Q: What chemical problem does this site pose for an antibody?

A: The target, a DUF4259 domain-containing protein from Nocardioides, presents helices and loops where small nonpolar side chains lie among threonines and glutamates. A binder must cover the greasy parts while giving buried polar groups partners. The structures here, and every verdict on binding, come from computation rather than measurement.

Q: These are the starting sequences.

Target: MSVWGTGAFENDEAAAWCDELDDHADPGDFAVRTLRTGDTPGRVVAAASWLAAGVPGVAEPVDGPSTPPITPDAETADAAVEALGAVLTDEPWFGQWADPAERAAARAYVRSVIETWETTIG

Antibody Fv: VH: EVQLVESGGGLVQPGGSLRLSCAASGYTFSSGRINWVRQAPGKGLEWVGRINAKFELKQYSGKFKGRFTISADTSKNTAYLQMNSLRAEDTAVYYCARKYQIGNTVKTVWGQGTLVTVSS VL: DIQMTQSPSSLSASVGDRVTITCRSSQSKNEGLNIRFLEWYQQKPGKAPKLLIYKNDELQSGVPSRFSGSGSGTDFTLTISSLQPEDFATYYCFQKEPHGATFGQGTKVEIK

Predicted structure:
């Protein structure tokens, strides 16, 4: 598995997820299921970031899927925060960034997505 | 039913320290954020900071220049505000507050507040 | 740090008047996943604040429909379409972001 940046879509897992989402008949449901099934870290971060871009006032992420974001339902925030929390504890995932500064930036990005979702709920 | 109860306020001399507590019931700190807000007598509301206790994610108003620290003990369902190097202008009622969403309904909870008086 | 400026700081109005309170934030970028939501609170003497409007323009459950929020970017407005005697209070805007939050200084509304 390869990473080339610290953003939501700068890794192989996220790139594959974007292709699957762009081919899915119900992209909103696909993205929410990614969060609820406890999927791999790259896929979880991609899904949470894409869904967040559907919240009014959130800017679209750079280099995401071709499918436009949709407005998420109210329960999505809880699912996103829970799934992203599990990513924060996945040390093998963050170990893929050899540079400690990049590793810290990757963690900070995941934390920023959590804070975005928490701002939508309180 | 979610309830928040602040405690630990009182009289303290300038330069002193005080720890406030925000005890929650009907809610587990494992989700959502607790905010600390203060209001000096006859003055407006002022946001102090907040914490997501589950992930230890903290934000502070820069006005306090690192004098205040927010923490939580999830086993006690309690958030804390540690205030150091207190000054007369820190005299205020201190509230903890939480918002949360259930379905499409937003709920808000504020504690009753606890008074901190900084005076010689 | 976000700066929030409310206008006016106080006003007097008659029952039935349309009242408008404005709130302006200092420049803050909405880039990537950085969002800003504005809320409006009502506070009566000796009471904790009460949420009126959240997510810029969403009316809180149980709040009368004479209250409305509008605006975007840096400029926001709370409107009371027909002021009632129970609307005597101080009103605060509150902007929250992933990195912090700030209250406006408040607007005291007095009924003539």
């Amino acid at each position: 598995m390869s990473v080339w940046g610290t953003g939501a879509f700068e890794n192989d897992e996220a790139a594959a997820w974007c292709d699957e989402l762009d081919d899915h008949a119900d992209p909103g449901d696909f993205a929410v299921r990614t969060l609820r099934t406890g999927d791999t870290p790259g896929r979880v971060v991609a899904a949470a970031s894409w869904l967040a871009a559907g919240v009014p006032g959130v800017a679209e992420p750079v280099d995401g899927p071709s499918t436009p974001p949709i407005t998420p339902d109210a329960e999505t925030a809880d699912a996103a925060v829970e799934a992203l929390g599990a990513v924060l504890t996945d040390e093998p995932w963050f170990g893929q960034w050899a540079d400690p500064a990049e590793r810290a930036a990757a963690r900070a990005y995941v934390r920023s997505v959590i804070e975005t979702w928490e701002t939508t709920i309180g | 039913e979610v309830q928040l109860v602040e405690s630990g306020g009182g009289l303290v001399q300038p330069g002193g320290s005080l720890r406030l507590s925000c005890a929650a019931s009907g809610y587990t700190f494992s989700s959502g954020r607790i905010n600390w807000v203060r209001q000096a007598p006859g003055k407006g509301l002022e946001w102090v900071g907040r914490i997501n206790a589950k992930f230890e994610l903290k934000q502070y108003s820069g006005k306090f220049k690192g004098r205040f620290t927010i923490s939580a003990d999830t086993s006690k369902n309690t958030a804390y505000l540690q205030m150091n190097s207190l000054r007369a202008e820190d005299t205020a009622v201190y509230y903890c507050a939480r918002k949360y969403q259930i379905g499409n309904t937003v709920k808000t909870v504020w504690g009753q507040g606890t008074l901190v008086t900084v005076s010689s | 740090d976000i700066q929030m400026t409310q206008s006016p700081s106080s006003l007097s109005a008659s029952v039935g008047d349309r009242v408008t309170i404005t709130c302006r934030s200092s420049q803050s970028k909405n880039e990537g996943l950085n969002i800003r939501f504005l809320e409006w609170y009502q506070q009566k003497p000796g009471k904790a604040p009460k949420l009126l409007i959240y997510k810029n323009d969403e009316l809180q459950s149980g709040v009368p429909s004479r209250f409305s929020g509008s605006g975007s970017g840096t400029d926001f407005t709370l409107t009371i379409s027909s002021l009632q005697p129970e609307d005597f209070a101080t009103y605060y805007c509150f902007q929250k972001e992933p990195h912090g939050a700030t209250f406006g200084q408040g607007t005291k509304v007095e009924i003539k």

How are residues named?

A: HC and LC mark the heavy and light chains, each numbered sequentially. Residues without a prefix belong to the target. The baseline is the best design so far.

Q: What does HC Arg33Lys + HC Leu57Val do?

A: HC Arg33, in CDR-H1, forms a salt bridge with Glu115, lies against Glu118 and hydrogen-bonds to Thr119. HC Leu57, in CDR-H2, covers Arg111, Ile114 and Glu115. The variant ranks far worse, with no reliable docking. Lysine may not reproduce arginine's spread of hydrogen bonds, or valine may be too short.

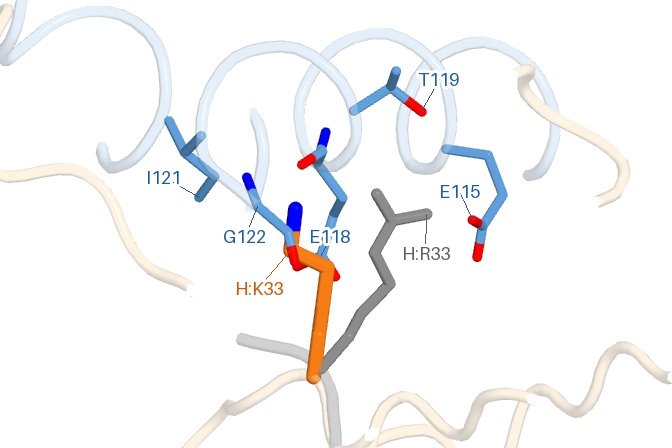
HC Arg33Lys, laid onto the baseline pose near Glu115, Glu118 and Thr119, with the old side chain gray, the new one orange and target residues blue. Dashes in these pictures mark polar contacts in a single prediction; the text follows the consensus of the predictions, so the two can differ.

Q: And LC Glu31Gln + LC Asn34Ser + LC Pro98Thr?

A: In CDR-L1, LC Glu31 grazes Ala59 and LC Asn34 grazes Gly57. In CDR-L3, LC Pro98 rests on Glu115 and Thr116. Computed binding goes up, and all three substitutions enter the baseline. LC Thr98 adds contact with Ser112 and a hydrogen bond to Thr116. That is a plausible cause, as the other two make little contact, but it is not isolated.

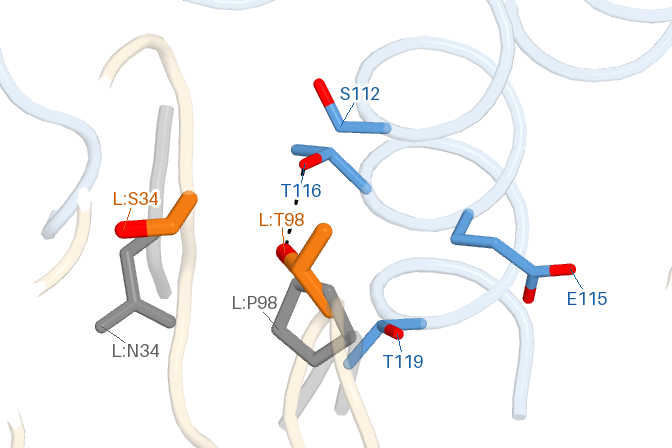
LC Pro98Thr and LC Asn34Ser, with Ser112, Glu115, Thr116 and Thr119.

Q: What about HC Arg33Tyr + LC Gly32Asn?

A: HC Arg33 engages Glu115, Glu118 and Thr119, while LC Gly32 has no stable partner. This is a much poorer predicted binder, and its placement is uncertain. Tyrosine cannot form the salt bridge, and the light-chain loop may need glycine's flexibility.

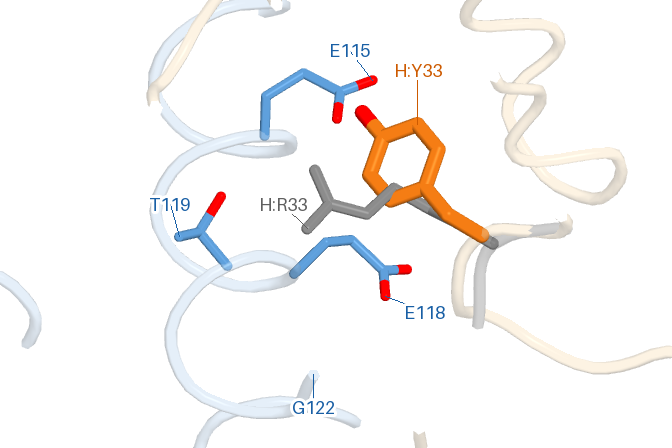
HC Arg33Tyr on the baseline pose, near Glu115, Glu118 and Thr119.

Q: How does LC Phe37Tyr fare?

A: LC Phe37, in CDR-L1, lies against Thr119 and Thr120. The variant ranks better and becomes the baseline. Tyrosine retains only the Thr119 contact. Elsewhere, the LC Leu33 backbone gains a hydrogen bond to Ser112, while its contact with Ser49 and that of LC Thr98 with Thr116 loosen. The added hydroxyl is the only substitution, yet the contacts do not clearly explain its benefit.

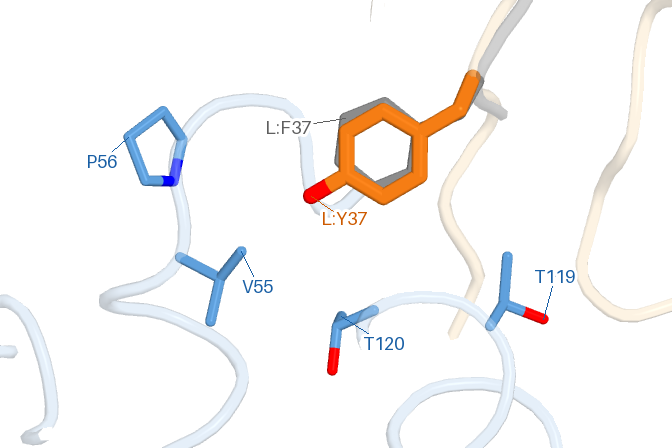
LC Phe37Tyr, with Val55, Pro56, Thr119 and Thr120.

Q: What follows from LC Gly32Pro + LC Ile35Val + LC Glu97Asn?

A: LC Ile35 spans Gly57, Val58, Thr116 and Thr119. LC Gly32 skims Glu60, Tyr109 and Ser112, and LC Glu97 skims Thr119. Computed binding drops sharply, leaving no dependable pose. Proline could distort CDR-L1, and valine offers less surface to bridge the target's loop and helix.

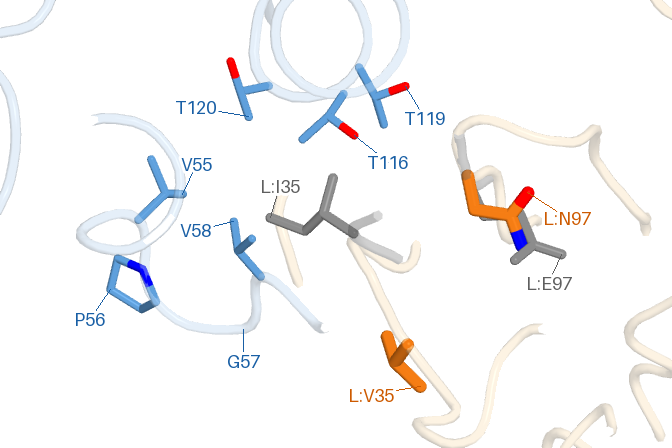
LC Ile35Val and LC Glu97Asn on the baseline pose, near Gly57, Val58, Thr116 and Thr119.

Q: And HC Arg33Ser + HC Phe55Leu + LC Tyr37Lys?

A: HC Arg33 pairs with Glu115, HC Phe55 in CDR-H2 covers Val81 and Gly85, and LC Tyr37 meets Thr119. The variant is expected to be a far weaker binder, and no trustworthy complex emerges. A salt-bridging group and both rings go together, so any of these losses could be responsible.

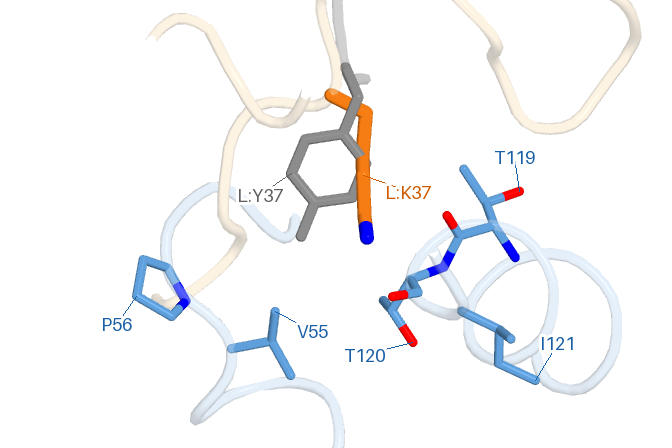
LC Tyr37Lys on the baseline pose, near Pro56, Thr119 and Thr120.

Q: What about LC Tyr37Arg + LC Lys96Gly?

A: Both original residues touch Thr119, and LC Lys96, in CDR-L3, also hydrogen-bonds to the Gly122 backbone. This ranks far worse, with the binding mode unresolved. Arginine brings charge to an uncharged patch, and glycine removes a whole side chain, so together they probably leave Thr119 poorly covered.

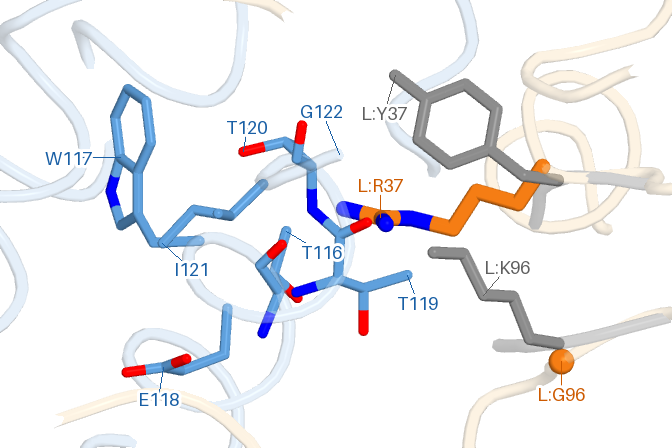
LC Tyr37Arg and LC Lys96Gly on the baseline pose, near Thr119, Thr120 and Gly122.

Q: How about HC Leu57Phe + LC Ser34Lys?

A: HC Leu57 sits on Arg111, Ile114 and Glu115, and LC Ser34 shares a backbone hydrogen bond with Ala59. Computed binding falls steeply, and the antibody has no settled position. Both replacements are larger, so crowding at either site is possible.

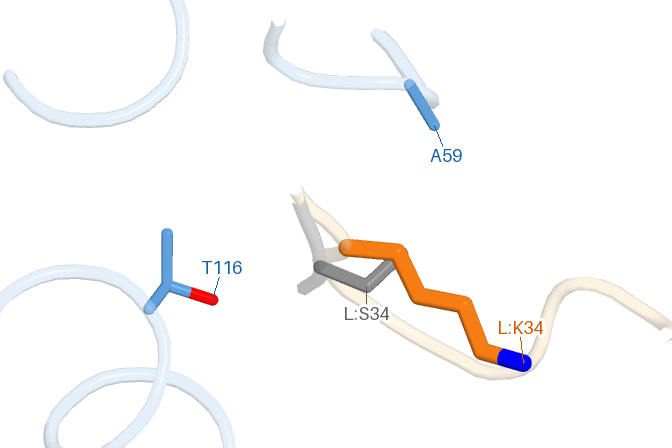
LC Ser34Lys, with Ala59 and Thr116.

Q: What does LC Tyr54Arg + LC Thr98Phe do?

A: LC Tyr54 is a framework residue without lasting target contact. LC Thr98 meets Ser112 and Glu115 and hydrogen-bonds to Thr116. The result is a much poorer predicted binder that cannot be placed reliably. Phenylalanine lacks the hydroxyl and may be too bulky against the helix, though the framework substitution could also disturb nearby loops.

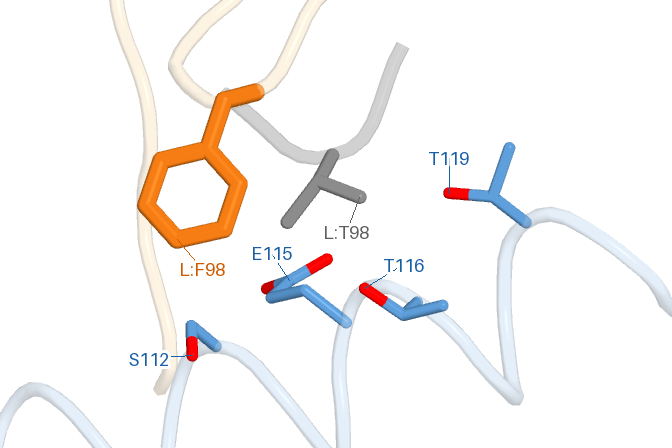
LC Thr98Phe on the baseline pose, near Ser112, Glu115 and Thr116.

Q: And HC Arg33Gln + HC Gln101Arg + LC Tyr37Phe?

A: HC Arg33 contacts Glu115 and Glu118, HC Gln101 in CDR-H3 brushes Ile121 and Gly122, and LC Tyr37 meets Thr119. The variant ranks worse. HC Gln33 touches Glu118 and hydrogen-bonds to Thr119, but the Glu115 salt bridge is gone. HC Gln59 now hydrogen-bonds to Glu115, HC Arg101 pairs with Asp78, and LC Phe37 shifts to Thr120. These gains apparently cannot offset losing the original salt bridge and the favorable tyrosine.

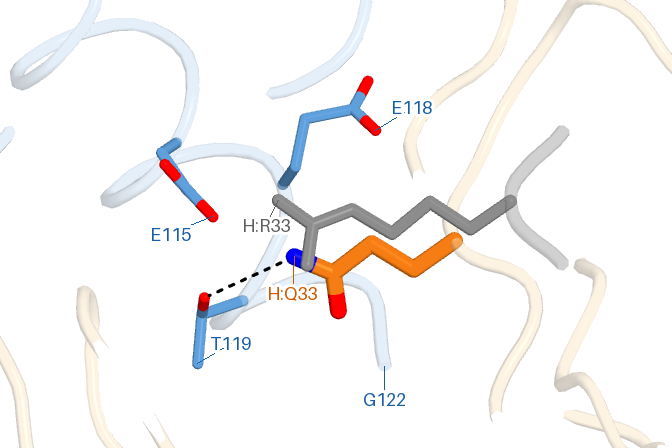
HC Arg33Gln, with Glu115, Glu118 and Thr119.

Q: What happens with HC Lys99Arg + LC Lys96Ile?

A: HC Lys99, in CDR-H3, rests against Gly122. LC Lys96 touches Thr119 and bonds to the Gly122 backbone. This is expected to be a stronger binder, and both substitutions are kept. Arginine maintains the Gly122 contact, isoleucine maintains the Thr119 contact without the hydrogen bond, and LC Thr98 closes on Thr116 again. A nonpolar side chain may be cheaper to bury here than lysine, but neither substitution is tested alone.

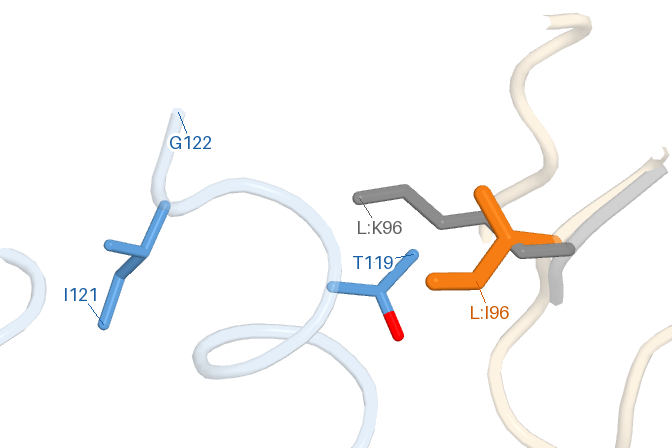
LC Lys96Ile, with Thr119, Ile121 and Gly122.

Q: What about LC Lys55Thr + LC Glu97Leu + LC Thr98Ser?

A: LC Lys55, in CDR-L2, hydrogen-bonds to the Thr120 backbone, LC Glu97 grazes Thr119, and LC Thr98 fits against Ser112, Glu115 and Thr116. Computed binding goes far down, and no credible arrangement appears. Threonine probably cannot match lysine's reach, while serine keeps a hydroxyl but gives up a methyl group's contact surface.

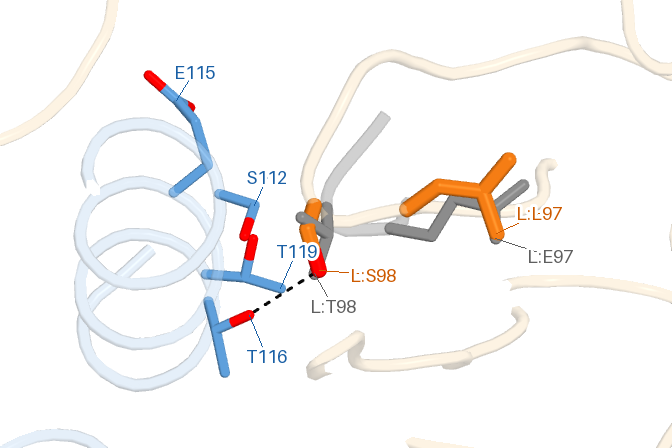
LC Thr98Ser and LC Glu97Leu, with Ser112, Glu115, Thr116 and Thr119.

Q: And HC Leu57Ile + HC Gln101Arg?

A: HC Leu57 at this point covers Arg111 and Ile114, and HC Gln101 only brushes Ile121. The pair gives a better predicted binder and joins the baseline. HC Ile57 also reaches Glu115, whereas HC Arg101 stays marginal, without the Asp78 salt bridge. Isoleucine's branching may fit the helix better, although arginine could help through its charge on this acidic target.

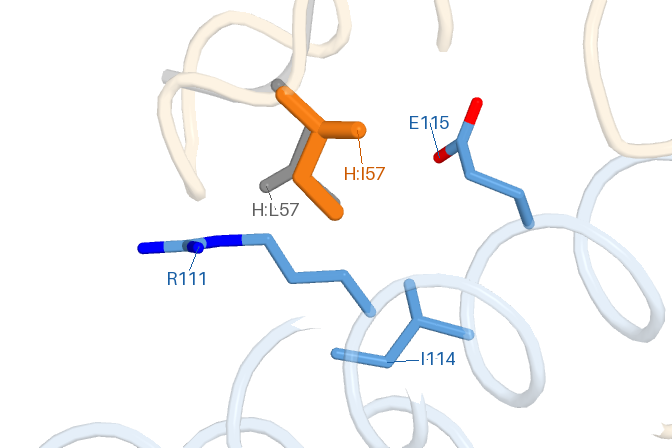
HC Leu57Ile, with Arg111, Ile114 and Glu115.

Q: How does HC Arg99His + LC Leu33Ala + LC Tyr37Leu fare?

A: HC Arg99 touches Gly122 and LC Tyr37 touches Thr119. LC Leu33 nestles among Ser49, Ala52, Ala53, Val58 and Val113, its backbone bonded to Thr116. The variant ranks worse. Histidine still meets Gly122, but LC Ala33 loses steady contact, LC Leu37 only skims the surface, and LC Ile35 slips off Gly57 and Thr120. Emptying the largely nonpolar pocket is a likely cost.

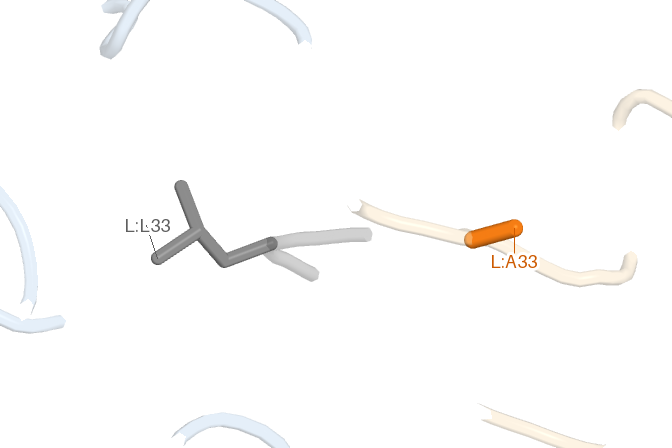
LC Leu33Ala, with the old binder laid onto the new pose and no target residue close enough to draw.

Q: What about HC Arg33Tyr + LC Gly32Gln + LC Ile35Ser?

A: HC Arg33 engages Glu115, Glu118 and Thr119, LC Gly32 grazes Ala59, and LC Ile35 covers Gly57, Val58, Thr116, Thr119 and Thr120. The variant is expected to be a far weaker binder, with no convincing pose. Losing both a charged anchor and a broad nonpolar contact could explain it.

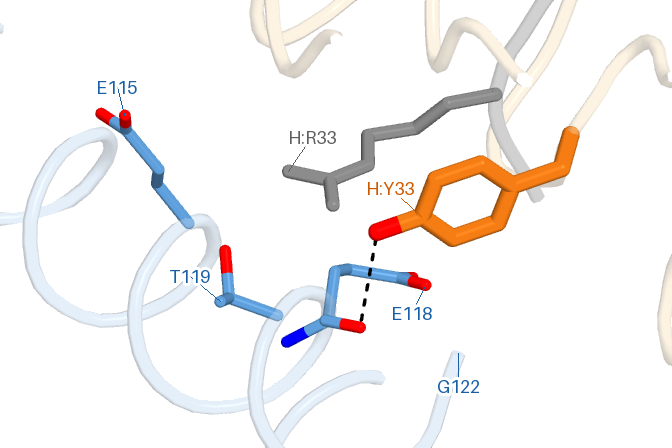
HC Arg33Tyr, with Glu115, Glu118, Thr119 and Gly122.

Q: Which design is best overall?

A: The one carrying HC Leu57Ile + HC Lys99Arg + HC Gln101Arg + LC Glu31Gln + LC Asn34Ser + LC Phe37Tyr + LC Lys96Ile + LC Pro98Thr. It ranks far better than the start, and its interface is modelled with confidence.

Its sequence: VH: EVQLVESGGGLVQPGGSLRLSCAASGYTFSSGRINWVRQAPGKGLEWVGRINAKFEIKQYSGKFKGRFTISADTSKNTAYLQMNSLRAEDTAVYYCARRYRIGNTVKTVWGQGTLVTVSS VL: DIQMTQSPSSLSASVGDRVTITCRSSQSKNQGLSIRYLEWYQQKPGKAPKLLIYKNDELQSGVPSRFSGSGSGTDFTLTISSLQPEDFATYYCFQIETHGATFGQGTKVEIK

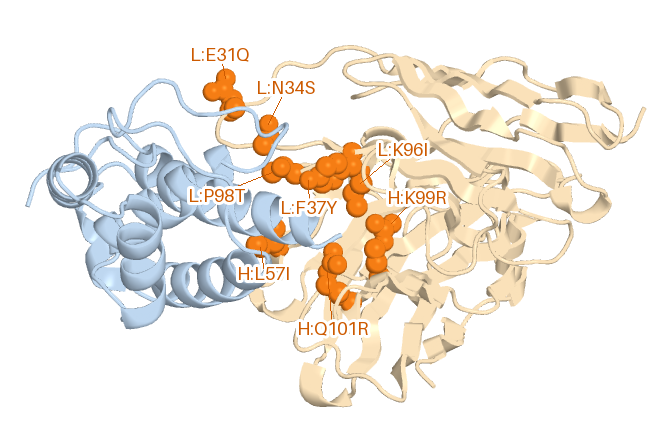
The whole final complex, with the target pale blue, the binder pale orange and side chains that differ from the start as orange spheres.

Q: What does this target want from a binder?

A: The predictions favor positive charge and hydrogen-bond donors around Glu115 and Glu118, supplied by HC Arg33, HC Arg50 and HC Asn52. Around these they favor fitted nonpolar side chains: HC Phe55 over Val81, Gly85 and Leu88, HC Ile57 against Ile114, LC Leu33 in the pocket by Ala52 and Val113, and LC Ile35 between Val58 and the threonines.

Along that threonine-rich stretch, they favor LC Thr98 bonding to Thr116, tyrosine over phenylalanine at LC 37, and LC Lys55 reaching the Thr120 backbone.

They disfavor replacing HC Arg33 or LC Gly32, shrinking LC Leu33 or LC Ile35, putting positive charge at LC 37, and placing a bulky ring at HC 57 or LC 98. These warnings all come from combined substitutions, so each individual position's share remains uncertain.